A minibinder for an ADP-ribosyl cyclase from Rosa

The surface we looked at was a patch of hydrophobic strand and helix side chains, bordered by polar groups and loops. It belonged to the ADP-ribosyl cyclase/cyclic ADP-ribose hydrolase from Rosa, of which our sequence may be a single domain. A 73-residue minibinder lay across it, making most of its contacts through its first helix. All the structures and binding effects here were computed, and none was measured.

The target sequence: MNPPTPPPASRRNYNVFLSFSGEDTPESFIEHLCRALDQKGISTFRGDQLEPGEPTRPSVFKAIEESRCAIVILSSSYANSTRCLDELAKAAECVRMPEGIFPVFYNVDDADVRNLRGYFGEAFSQLEQRFEADTEKIGKWRSLLKRLGNVNGWYPLKSR

The starting binder: NDDREFREQIRELIEIVTEIDRLLEEFERRERRGDDDDEEFRKEIEKILEKFEDKFPDAPILFSDRRDIIRRR

Each step made two substitutions in the working design, the best binder up to that point, and was compared with it.

Step 1, R7S/L13K, was predicted to make the binder far inferior to the starting design. The binder's Arg7 had lain against the target's Glu99 and Phe102 and hydrogen bonded to the Glu99 backbone, while serine reached only Phe102. Lysine at 13 kept the leucine's neighbours on the target, Ala36, Leu37 and Lys40, but brought a positive charge beside two hydrophobic residues and another lysine. Either change could have been costly, and both were dropped.

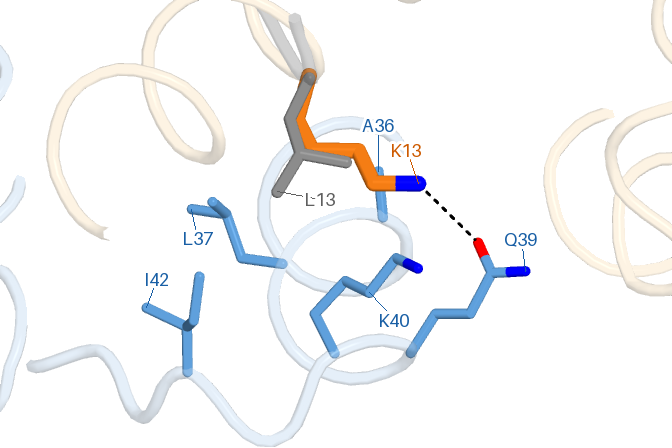
L13K beside the target's Ala36, Leu37 and Lys40, with the old side chain gray, the new one orange and target residues blue, as in all the close-ups. The close-ups each come from a single predicted structure, whose polar contacts are dashed; some don't hold up in repeat predictions, and the text doesn't count them.

In step 2, R22K/F63T seemed to leave the predicted affinity intact. Lysine at 22 traded the arginine's contact with the target's Leu157 for one with Pro156 and a hydrogen bond to the Tyr155 backbone. Threonine at 63 stayed against the target's His32, as the phenylalanine had, adding hydrogen bonds to it and touching Glu31. These polar contacts brought no net benefit, so we still had the starting design.

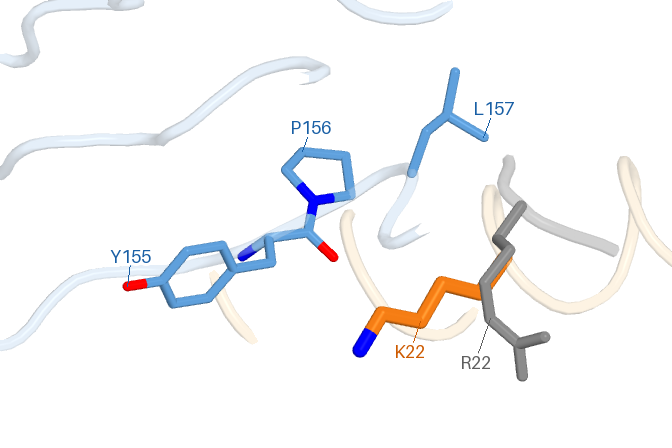
R22K near the target's Tyr155, Pro156 and Leu157.

In step 3, the D21H/L62I change increased the binder's computed affinity. Asp21, on the first helix, had touched the target's Phe29 and hydrogen bonded to His32. Histidine kept Phe29, reached Pro156 and hydrogen bonded to Tyr106 instead, and its ring plausibly suited those ring-shaped neighbours better than a carboxylate. On the third helix, isoleucine at 62 kept the leucine's contacts with the target's Arg35 and Ala36 and added His32 and Gln39. Both substitutions entered the working design.

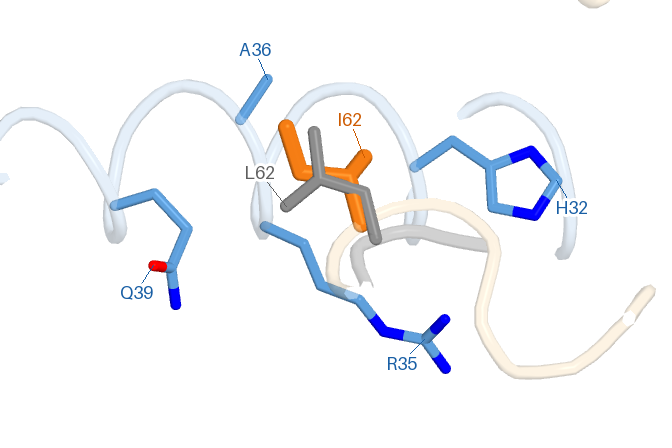
L62I among the target's His32, Arg35, Ala36 and Gln39.

Step 4 set E15Q/T18S against the target, with essentially no change in modelled affinity. Glu15 had hydrogen bonded to the target's Trp154, whereas glutamine found no steady partner. Thr18 had rested on the target's Phe29 and Pro156, and serine, a methyl group smaller, only grazed Phe29. Those contacts appeared dispensable here, but the pair was not kept.

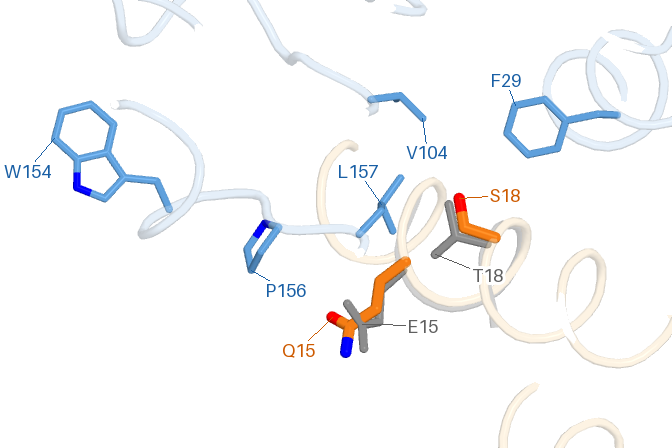
T18S and E15Q near the target's Phe29, Trp154 and Pro156.

In step 5, H21F/I62E came out as affinity-lowering in the prediction. Phenylalanine at 21 kept the histidine's neighbours and added the target's Pro26, but could not hydrogen bond to Tyr106. Glutamate at 62 only brushed the target's His32 and Arg35, giving up the isoleucine's snug fit and its backbone hydrogen bond to Arg35. The lost polar bonds, the lost packing or both may have mattered, and the pair was discarded.

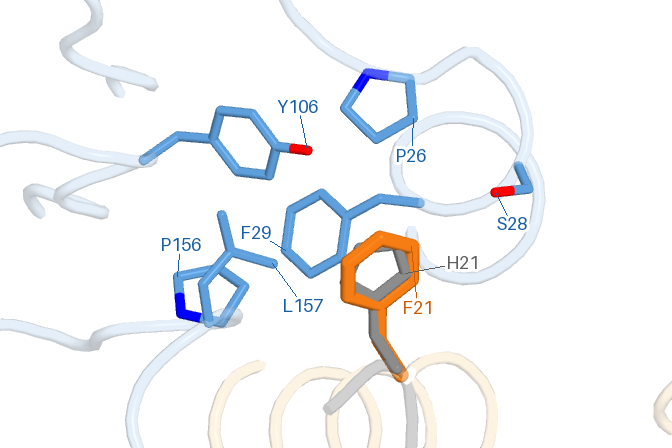
H21F among the target's Pro26, Phe29, Tyr106 and Pro156.

Step 6, E15F/I62L, presumably left the binder on par with the working design in predicted binding. Phenylalanine at 15 lost the hydrogen bond to the target's Trp154 and hardly met its ring. Leucine at 62 let go of the target's His32 and Gln39 but held Arg35 and Ala36. That hinted that His21 had mattered more in step 3, although no variant tested it alone. The working design stayed as it was.

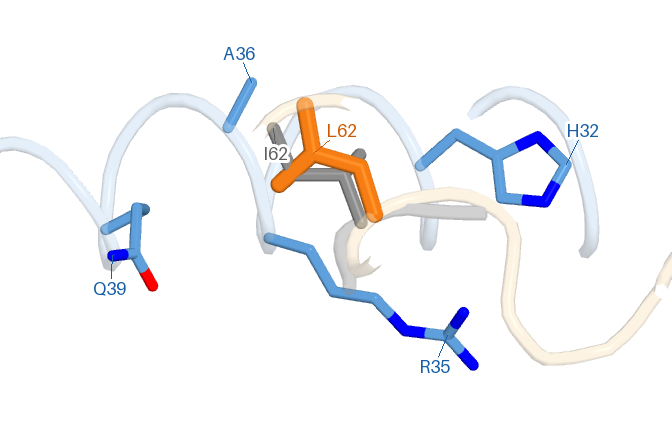
I62L beside the target's His32, Arg35, Ala36 and Gln39.

In step 7, D3E/D58T seemed to leave the computed affinity about where it was. Glutamate at 3 formed the same salt bridge with the target's Arg68 as aspartate had, so either length of acid could reach. Threonine at loop position 58 leaned on the target's Gln39 just as aspartate had. Neither was adopted.

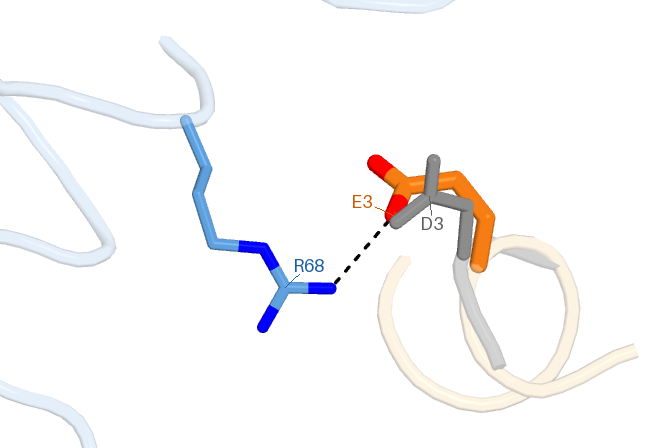
D3E next to the target's Arg68.

In step 8, the R7F/K55V change raised the binder's predicted affinity. Arg7 by then only lay against the target's Glu99 and Phe102. Phenylalanine kept both and added Cys69 and Gly100, so a flat hydrophobic ring probably covered this meeting of strand and loop more fully. Position 55 hydrogen bonded to the target's Lys40 through its backbone before and after, though valine also removed a positive charge near that lysine. The two shared the credit, and both were carried forward.

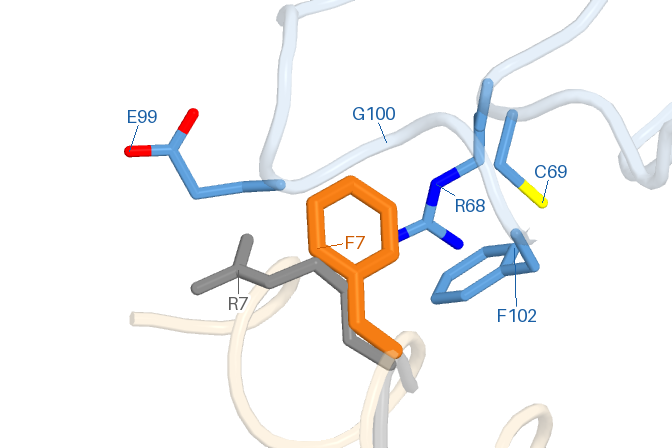
R7F against the target's Cys69, Glu99, Gly100 and Phe102.

Step 9 put E15P/I61D against the target and gave a gain in modelled affinity. Proline at 15 replaced the glutamate's hydrogen bond to the target's Trp154 with nonpolar contact, while position 61 only skimmed Gln39 as either isoleucine or aspartate. Proline can stack on aromatic rings, but it usually strains a helix, and these contacts did not really explain the result. Both joined the working design.

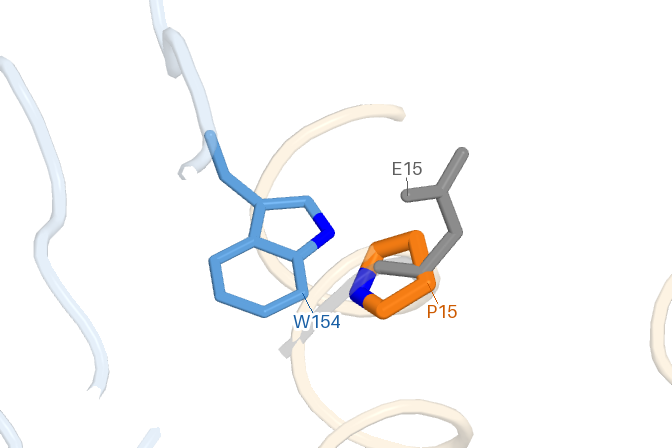
E15P beside the target's Trp154.

In step 10, F6Q/I62D emerged as strongly affinity-lowering in the calculation. Phe6 had spanned the target's Asn15, Ile42, Arg68 and Cys69. Glutamine gained a hydrogen bond to Asn15 but lost Arg68 and Cys69. Aspartate at 62 hydrogen bonded to the target's His32 while abandoning Arg35 and Ala36. New hydrogen bonds apparently could not make up for lost hydrophobic cover, and both variants with an acid at 62 had now fared poorly. The pair was rejected.

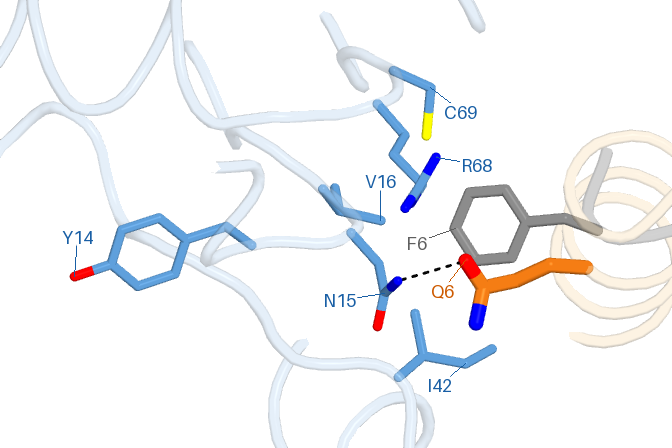
F6Q among the target's Asn15, Ile42, Arg68 and Cys69.

Step 11, T18S/F56L, was expected to bind far more weakly than the working design. Serine at 18 kept the target's Pro156 but lost Phe29. Phe56, in a binder loop, had covered Ala36, Gln39 and Lys40 on a target helix, and leucine reached only Ala36. Since T18S had been tolerated in step 4, suspicion fell mainly on the missing ring, though the background had changed since then. Neither was kept.

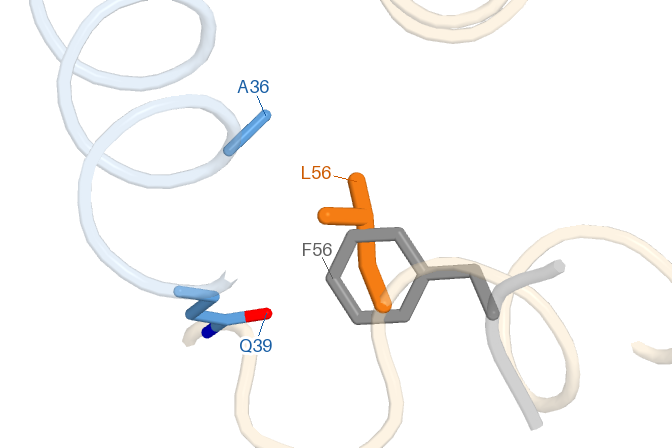
F56L near the target's Ala36 and Gln39, with the old binder laid onto the new pose.

In step 12, I10V/R22F seemed to diminish the predicted affinity sharply. Valine at 10, one carbon shorter than isoleucine, kept the target's Ile71 and Phe102 but fell short of Ile42. Arg22 had run along the target's Leu157, Lys158 and Ser159, with a hydrogen bond between its backbone and that of Pro156. Phenylalanine kept only Leu157. The binder had plausibly loosened at both the hydrophobic centre and the bordering loop, and the pair was set aside.

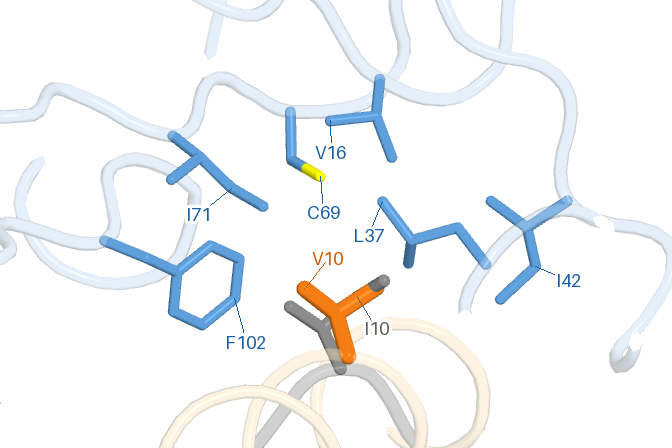
I10V among the target's Ile42, Ile71 and Phe102.

In step 13, the Q9N/T18S change decreased the binder's computed affinity. Gln9 had rested on the target's Ile42, which the shorter asparagine scarcely reached, and serine at 18 again lost Phe29. The binder's His21 and Arg22 also lost their contacts with the target's Pro156. Several small losses may have added up, and the working design stood.

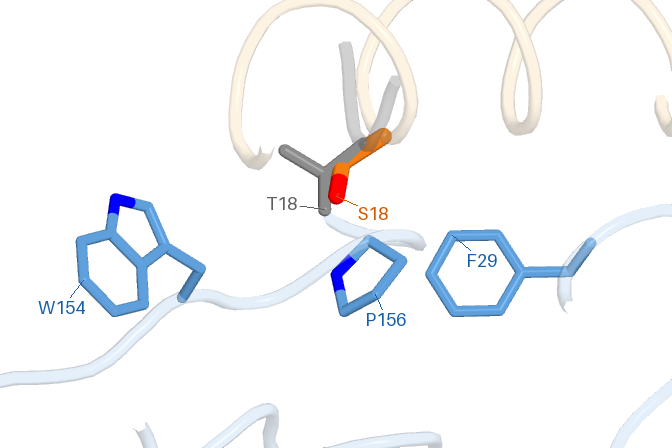
T18S near the target's Phe29, Trp154 and Pro156.

Step 14 tried P15Q/T18S, with no appreciable change in predicted affinity. Glutamine at 15 lay against the target's Trp154, as proline had, and added a hydrogen bond to it. Serine at 18 once more kept Pro156 without Phe29. So neither the proline nor the threonine's methyl group looked essential, unless the new bond offset their loss. The pair was not adopted.

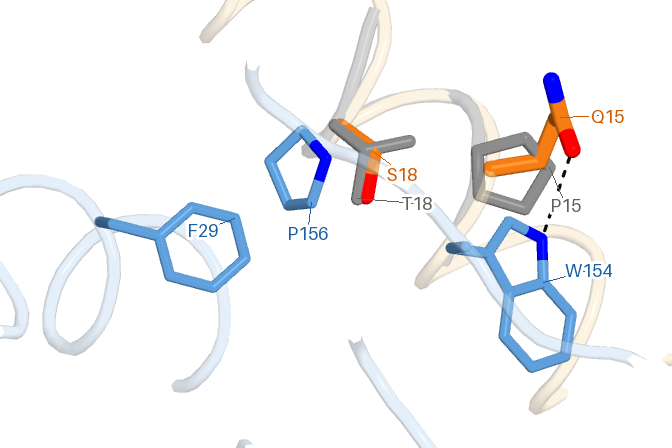
T18S and P15Q beside the target's Phe29, Trp154 and Pro156.

In step 15, I14L/T18S registered as affinity-lowering in the model. Ile14 had touched the target's Ile71, Phe102 and Trp154. Leucine, the same size but branched differently, lost Ile71, while serine at 18 lost Phe29 as before. With T18S tolerated in two other pairings, the shape at 14 was the likelier cause. Both were dropped.

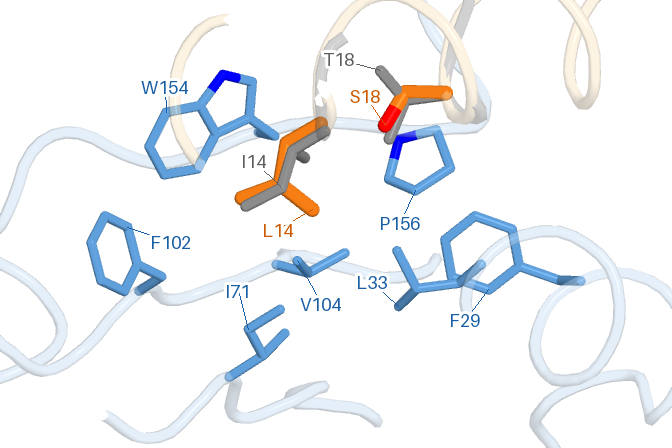
I14L and T18S facing the target's Phe29, Ile71, Phe102, Trp154 and Pro156.

Step 16, I10W/E25W, presumably made the binder far inferior to the working design in computed binding. Tryptophan at 10 kept the isoleucine's partners and added the target's Leu37 and Cys69, but the binder's Phe7 came away from Glu99 and Gly100, and its Gln9 from Ile42. The bulky ring may have crowded its neighbours off the surface. At 25, tryptophan exchanged the glutamate's contact with the target's Leu157 for Pro26. Neither was retained.

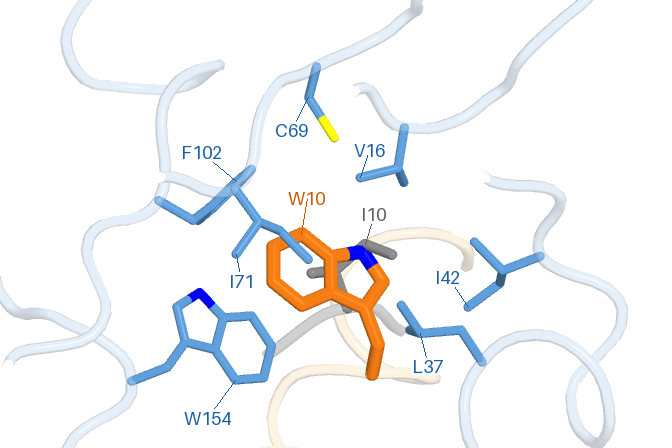
I10W among the target's Leu37, Ile42, Cys69, Ile71 and Phe102.

In step 17, F7Y/L13F seemed to preserve the predicted affinity. Tyrosine at 7 touched the same target residues as phenylalanine, suggesting that the ring mattered and the hydroxyl added little. Phenylalanine at 13 stayed on the target's Lys40 and swapped Leu37 for Ile42, which the binder's Ile10 no longer touched. The working design was unchanged.

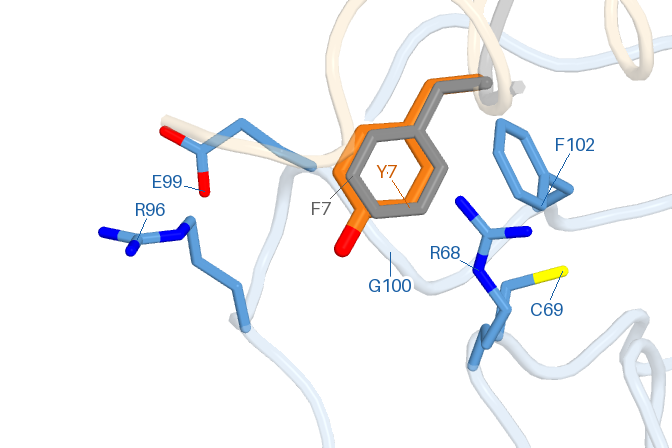
F7Y against the target's Cys69, Glu99, Gly100 and Phe102.

The best design overall was therefore the one from step 9, carrying R7F/E15P/D21H/K55V/I61D/L62I. It was predicted to bind far better than the start, with a confidently modelled interface.

Its sequence: NDDREFFEQIRELIPIVTEIHRLLEEFERRERRGDDDDEEFRKEIEKILEKFEDVFPDAPDIFSDRRDIIRRR

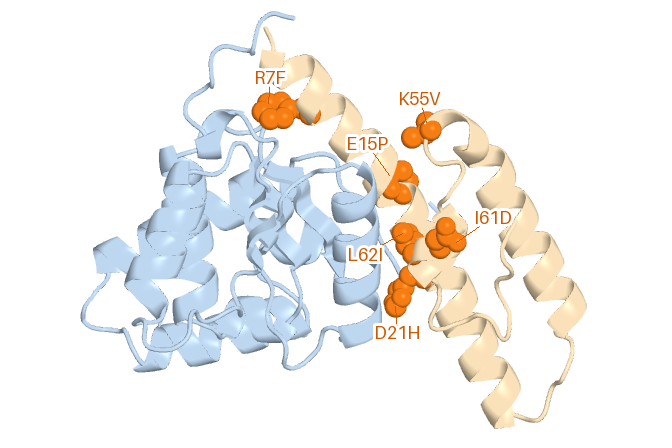
The whole final complex, with the target pale blue, the binder pale orange and side chains that differ from the start as orange spheres.

So what did this target want? With every substitution made in a pair, the lessons for single positions remained inferences. The predictions favored a hydrophobic face on the binder's first helix: aromatic rings at 6 and 7 near the target's Cys69, isoleucines at 10 and 14 against Ile71 and Phe102, and leucine or phenylalanine at 13. Further along, they favored histidine at 21, hydrogen bonding to the target's Tyr106, and arginine or lysine at 22 beside the Pro156 loop. Against the target helix bearing Arg35 and Ala36, they favored phenylalanine at 56 and isoleucine or leucine at 62. Either acid at 3 paired with the target's Arg68, and binder positions 15, 18, 58 and 63 allowed some variety.

The changes to avoid, on these predictions, were small or polar replacements for the rings at 6, 7 and 56, a charge at 13, an acid at 62, and a different size or branching at 10 and 14. A close hydrophobic fit appeared to count for more here than extra hydrogen bonds or sheer bulk.